# Side-chain changes in a minibinder against a bacterial GTP pyrophosphokinase

The target is a bacterial GTP pyrophosphokinase, or possibly one domain of it, and the binder is a 64-residue helical miniprotein.

Target sequence: MGKSLEKQLEQAIKLASIKHYGQKDKANKPYIFHLLHVMNNLDDLNAKIVGVLHDILEDTDITRNDLLNYGFSEEIVIAVEILTKPKNQKYMDYIENIKSNTIARKVKLIDLKHNIDLTRLSEISDKDLKRNIKYLEAYKRLNKY

Starting binder: MKKRKKLSIEELESEDWVFEFLDEFASELAKFYLESGGNEKAFEEKYYEKYEEIEEKVNKLLKR

This is the structural model for those sequences.
């Protein structure tokens, strides 16, 4: 059986801190700070755990089997997988697929809201503005339901 | 706003004790964050405090 949700949350923060060590966000801050911000803006333990882990399959060498071996529930692992965009999938198709999972949708909405906040950047480029337009569209699609 | 690259921790994991030290570091941070009620500013301060400590230990052991 899996670990309690409280133990899984502690393990998620621990694992993310290790595996994202040395990674920076576009504001040049340790990536773990973004993950904890997403987690802190969610209300339930399953969503918090997924929020912390939401980029771990994409940005680290961790696999779904590794997550199961660390004691994360299948429900959590499925949500993290859904939040991981396949390389060949179009971004808006990935966003549409997220709608199918309540936890993944909640996490992605907070993730997008944090990423849309241009006040976090010291300088704002045209590339940042174009990316923001894409994220706003994704937010609108997910926020419909 | 995601960093583009894999983290460099794999470069440090050549030694089992380095991973165990990072594991203890991460465990302390996770407990601290949860006990603080999710205080992001306090976590950031604790993270940088521990980060300096871990860099010092890693540099000692990897300088051969």
């Amino acid at each position: 059986m899996g670990k309690s949700l409280e133990k899984q949350l502690e393990q998620a923060i621990k694992l993310a801190s290790i595996k994202h060590y040395g990674q920076k966000d576009k504001a040049n801050k340790p990536y773990i700070f973004h993950l904890l911000h997403v987690m802190n803006n969610l209300d339930d333990l399953n969503a918090k755990i997924v929020g912390v882990l939401h980029d771990i399959l994409e940005d680290t060498d961790i696999t779904r089997n590794d997550l199961l071996n660390y004691g994360f529930s299948e429900e959590i692992v499925i949500a993290v997988e859904i939040l991981t965009k396949p390389k060949n999938q179009k971004y808006m198709d990935y966003i549409e697929n997220i709608k199918s999972n309540t936890i993944a949708r909640k996490v992605k909405l907070i993730d997008l809201k944090h990423n849309i906040d241009l006040t976090r950047l010291s300088e704002i480029s045209d590339k940042d503005l174009k990316r923001n337009i894409k994220y706003l569209e994704a937010y609108k699609r997910l926020n419909k339901y | 706003m995601k960093k583009r690259k894999k983290l460099s921790i794999e470069e440090l994991e050549s030694e089992d004790w380095v991973f165990e030290f990072l594991d203890e570091f991460a465990s302390e941070l996770a407990k601290f964050y949860l006990e603080s009620g999710g205080n992001e500013k306090a976590f950031e301060e604790k993270y940088y405090e521990k980060y300096e400590e871990i860099e010092e230990k890693v540099n000692k052991l990897l300088k051969r």

The site spans the target's helical residues L9 to H20 and I32 to N40, along with loop residues including Y21, P30 and D61. All structures and outcomes here were computed by a prediction model, and none was measured in an assay.

Each variant was built on the best design so far, the incumbent, and compared with it. Changes always refer to the binder.

## E10K

E10 lay in the binder's first helix, and its contacts were unknown because the starting design could not be placed reliably on the target. Under E10K, predicted binding was better, and the variant became the incumbent. The lysine made no consistent contact, so the contacts do not explain the gain, though the charge reversal may have suited the target's acidic D61.

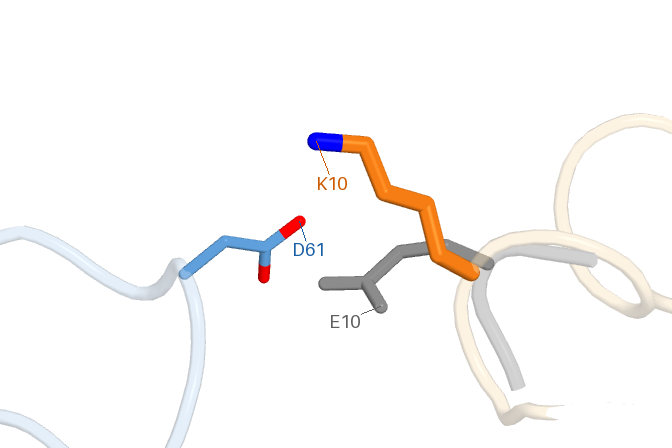
E10K near the target's D61, with the old side chain in gray, the new one in orange and target residues in blue. The close-ups each come from a single predicted structure, whose polar contacts are dashed; only those that persist from model to model count as bonds in the text.

## E40D

E40, in the third helix, hydrogen-bonded to and packed against the target's H37 and N40. As far as predicted binding went, E40D was detrimental, and it was dropped. The variant had no reliable pose. Aspartate keeps the charge but is one carbon shorter, so it probably fell short of those partners.

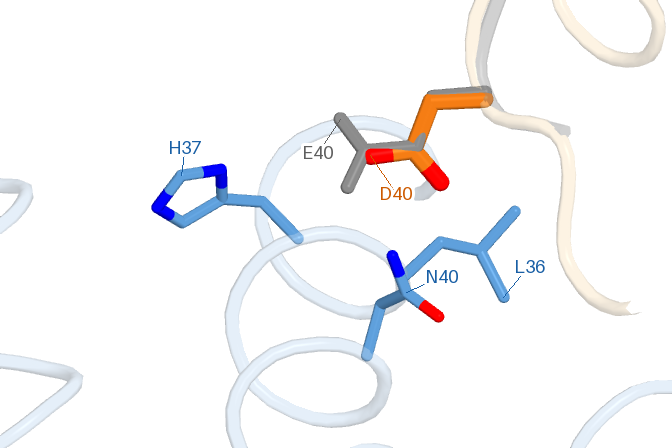
E40D with the target's L36, H37 and N40.

## Y47F

The third helix's Y47 rested on the target's P30, I32 and F33. Introduced into the binder, Y47F compromised the predicted affinity and was not kept. The binder lost its defined placement. Only a hydroxyl had been removed, and it had no identified hydrogen bond to the target, so the cause is unclear.

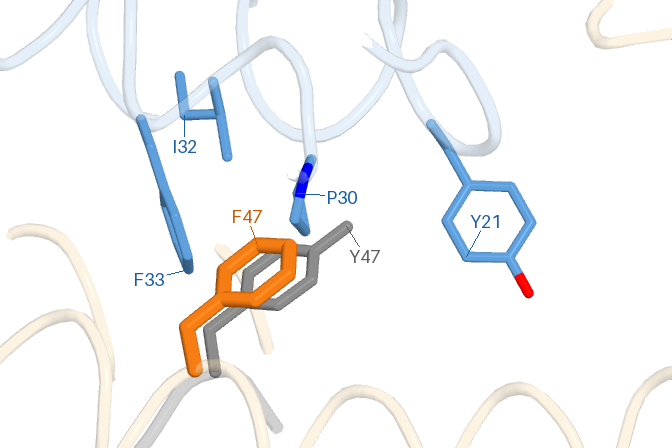
Y47F with the target's Y21, P30, I32 and F33.

## L12I and Y47L

This variant changed L12, which lay against the target's Y21 from the first helix, together with Y47 on the P30, I32 and F33 patch. The substitutions sharply reduced predicted affinity and were discarded. No dependable pose remained. Leucine may cover the patch poorly and a branched isoleucine may fit differently against Y21, but their effects cannot be separated.

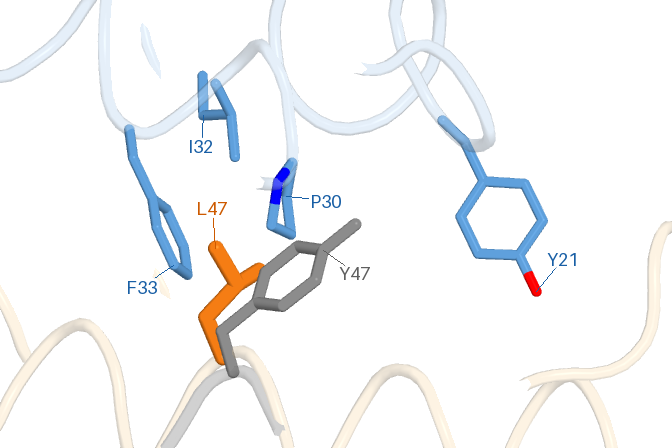
Y47L, laid onto the earlier design's pose, with the target's Y21, P30, I32 and F33.

## E44D and Y47M

E44 and Y47, a helical turn apart, both packed on the target's F33. Under E44D with Y47M, modelled binding was far worse, and the incumbent stayed. The variant could not be placed with confidence. Shortening one side chain and removing the other's ring plausibly stripped packing from F33, though neither change can be blamed alone.

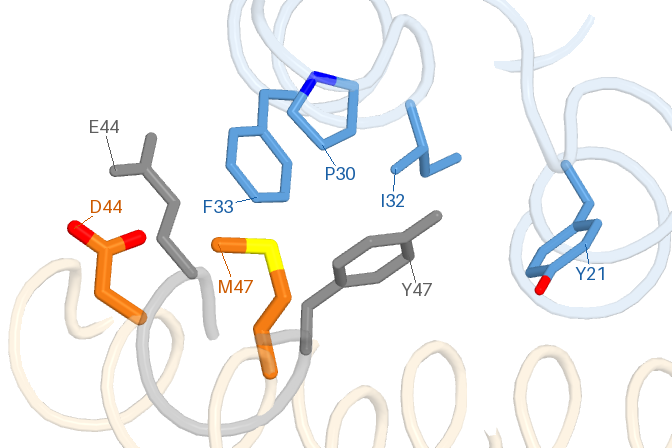
Y47M and E44D, laid onto the earlier design's pose, with the target's Y21, P30, I32 and F33.

## E13S

E13, in the first helix, packed and formed a salt bridge with the target's K19, while sitting near the like-charged D61. For predicted binding, E13S was about neutral, and it was not adopted. Serine had no lasting contact with the target. Losing an attraction and a repulsion together may have roughly cancelled out.

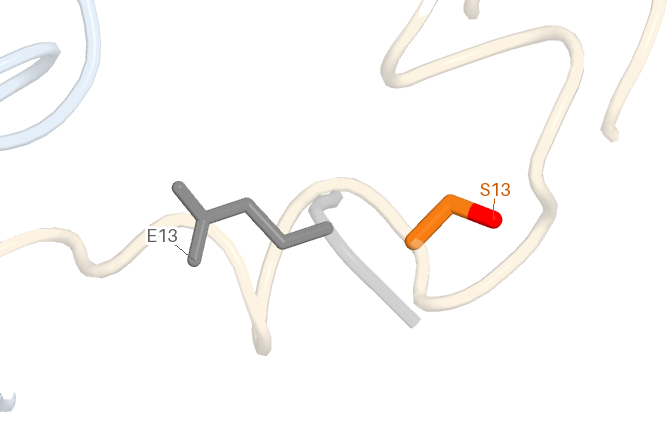
E13S, with the old binder laid onto the new pose and no target residue close enough to draw.

## K3Y

K3 sat in the binder's N-terminal loop without any regular target contact. With K3Y introduced, the computed affinity was essentially conserved, and lysine stayed. The tyrosine found no steady partner either, suggesting that this position lies outside the working interface.

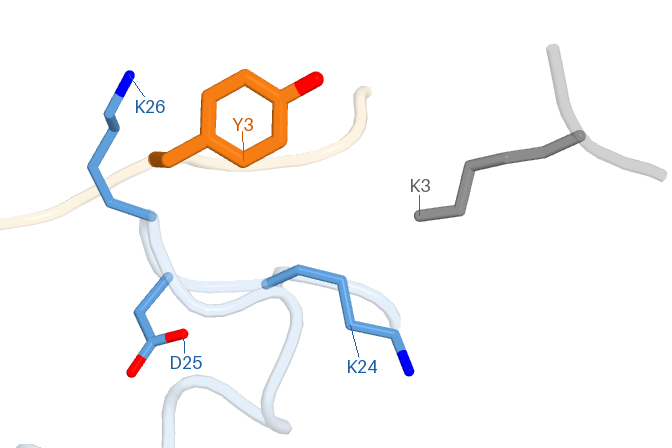
K3Y, with the old binder laid onto the new pose, and the target's K24, D25 and K26.

## A26L

A26, in the second helix, packed against the target's K14 and I18. The A26L substitution reduced predicted affinity and was set aside. The binder no longer had a clear pose. Where a methyl group already touched the target, leucine was probably too bulky to let the helices meet.

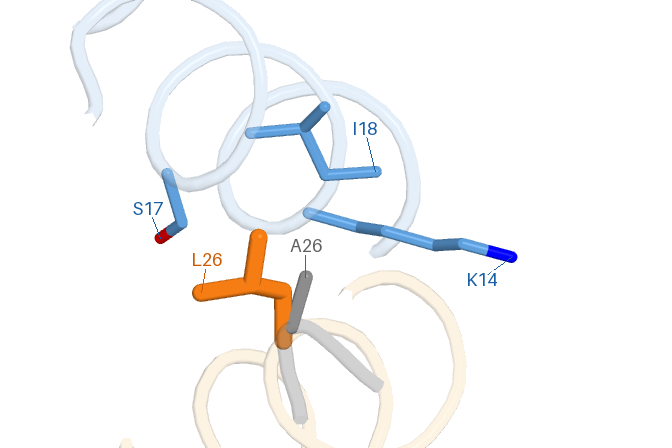
A26L, laid onto the earlier design's pose, with the target's K14, S17 and I18.

## I9V

The first helix's I9 leaned on the target's I18 and Y21. Under I9V, predicted binding was about the same, and the incumbent was retained. Valine packed on the target's K19 instead, so the slightly smaller hydrophobic residue seems to have traded one surface for another.

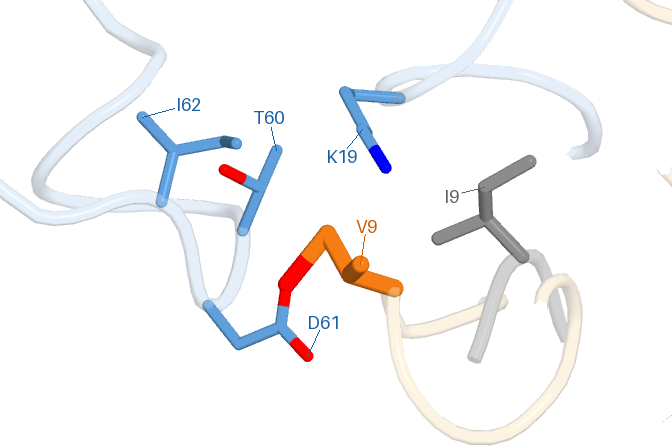
I9V, with the old binder laid onto the new pose, and the target's K19, T60, D61 and I62.

## F43Y

F43, in the third helix, nestled against the target's F33 and L36. As far as modelled binding went, F43Y was severely detrimental, and it was rejected. No convincing pose was found. The added hydroxyl likely crowded a nonpolar pocket, where it would also pay a price for leaving water.

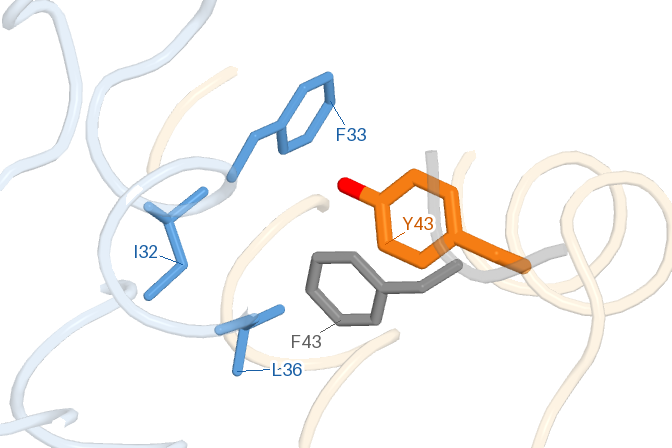
F43Y, laid onto the earlier design's pose, with the target's I32, F33 and L36.

## Y33F

The binder's Y33, in the second helix, packed on the target's I13, L36 and M39 and hydrogen-bonded to its N40. Introduced into the binder, Y33F improved the predicted affinity and joined E10K in the incumbent. Phenylalanine kept the packing and gave up the hydrogen bond. In such greasy surroundings, that bond may not have repaid the cost of burying a hydroxyl.

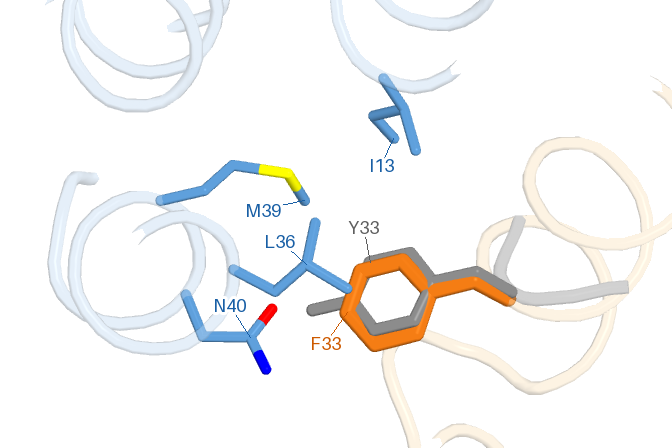
Y33F with the target's I13, L36, M39 and N40.

## A26G and I54M

A26 packed on the target's K14 and I18, while I54, in the third helix, only grazed its Y21. The paired substitutions enhanced predicted affinity, and both were carried forward.

G26 just brushed the target's K14, S17 and I18, whereas M54 packed properly on Y21. The binder's F25 gained packing on the target's S17 and its E55 a hydrogen bond to Y21, while its K31 lost contact with the target's E10. Glycine may have allowed a closer approach and flexible methionine a better reach, but neither was tested alone.

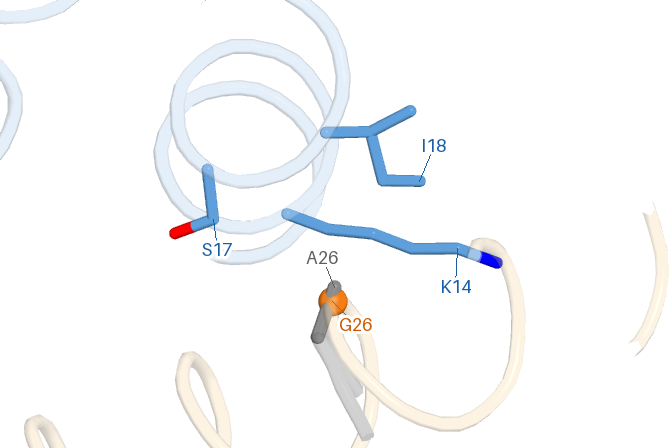
A26G with the target's K14, S17 and I18.

## E40Q

E40 still packed against the target's H37 and N40 and hydrogen-bonded to both. Under E40Q, binding was predicted to be worse, so glutamate stayed. Glutamine hydrogen-bonded to the backbone of the target's F33 and H37 and packed on L36 and H37, leaving N40 behind. Together with E40D, this suggests that the position needs both glutamate's length and its carboxylate.

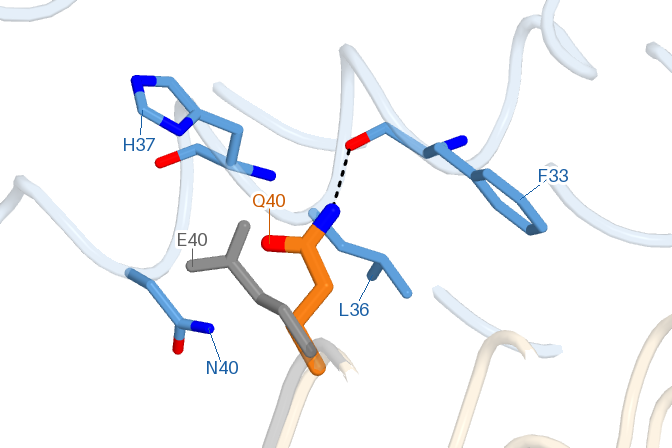
E40Q with the target's F33, L36, H37 and N40.

## Y51S

Y51, in the third helix, lay against the target's Y21. For predicted binding, Y51S was beneficial, and it entered the incumbent. Serine still packed on Y21 and added a hydrogen bond to it. The binder's Y47 now reached Y21 too, although its F25 left the target's S17. Removing the large ring probably let Y21 settle more closely against this helix.

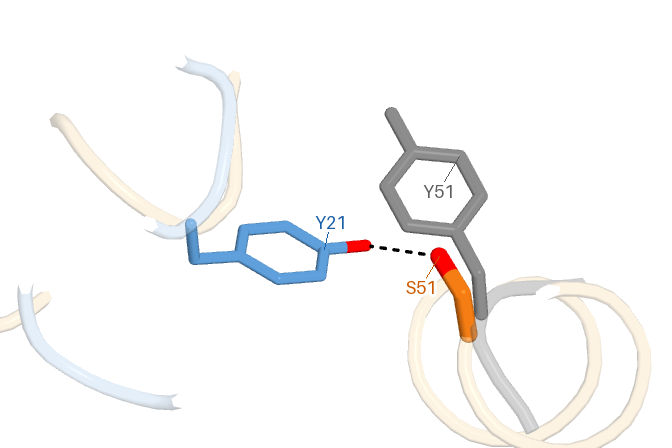
Y51S with the target's Y21.

## M54Y

The binder's M54 packed on the target's Y21. Introducing M54Y compromised the computed affinity, and methionine was kept. Tyrosine also packed on Y21, but the binder lost the hydrogen bonds from S51 to Y21 and from K10 to the backbone of the target's K19. Its E13 also moved away from the target's D61. The rigid ring may have displaced its neighbors from their better contacts.

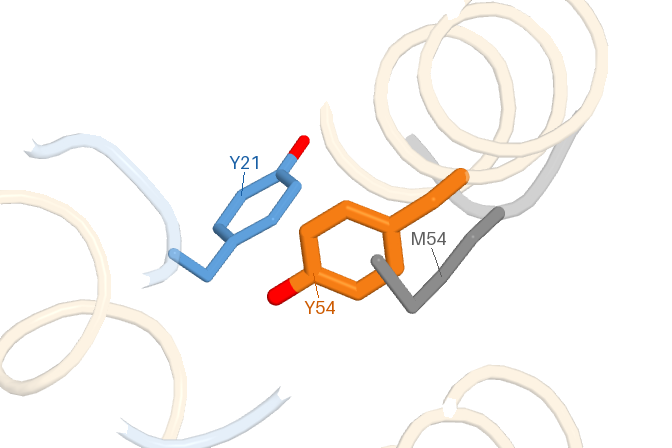
M54Y with the target's Y21.

## E40Q and M54Y

This variant changed both E40, the partner of the target's H37 and N40, and M54, which rested on its Y21. The double substitution reduced predicted affinity and was not taken up.

Q40 and Y54 made the same contacts as they had separately, and the pose shifted. The binder's F25 regained the target's S17, but the K10 and S51 hydrogen bonds were again lost, as was E13's proximity to the target's D61. Neither change appeared to compensate for the other.

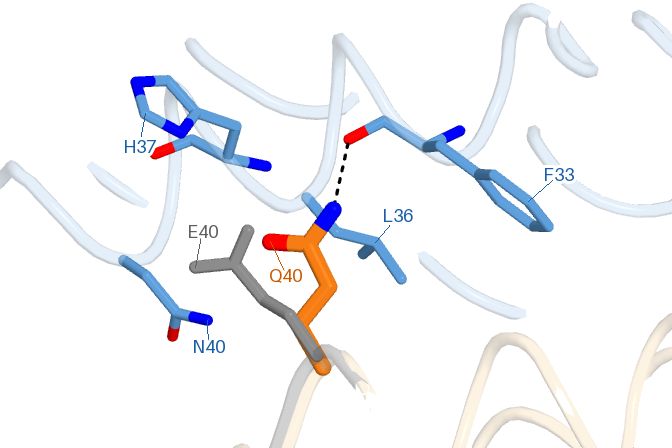
E40Q in the double variant, with the target's F33, L36, H37 and N40.

## What the target wants from a binder

The best design carried E10K, A26G, Y33F, Y51S and I54M. It had a confidently modelled interface and was predicted to bind far better than the start.

Final binder: MKKRKKLSIKELESEDWVFEFLDEFGSELAKFFLESGGNEKAFEEKYYEKSEEMEEKVNKLLKR

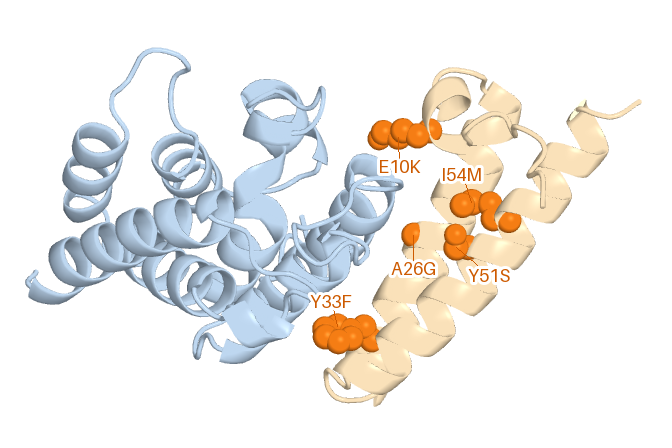
The final complex, with the target in pale blue, the binder in pale orange and the side chains that differ from the start as orange spheres.

The predictions favor aromatic side chains over the target's nonpolar surface. That means phenylalanine at binder position 33 against I13, L36 and M39, phenylalanine at 43 against I32, F33 and L36, and tyrosine at 47 across Y21, P30, I32 and F33. Tyrosine is best avoided at 33 and 43, while every variant that replaced it at 47 fared worse.

Around the target's Y21, the predictions favor a small hydrogen-bonding serine at binder position 51 and methionine over tyrosine at 54. Position 26, facing the target's K14 and I18, should stay small. Position 40 favors glutamate for the target's H37 and N40, with neither aspartate nor glutamine an adequate substitute. Lysine is preferred to glutamate at binder position 10, while positions 3, 9 and 13 tolerated the changes tried with little predicted effect.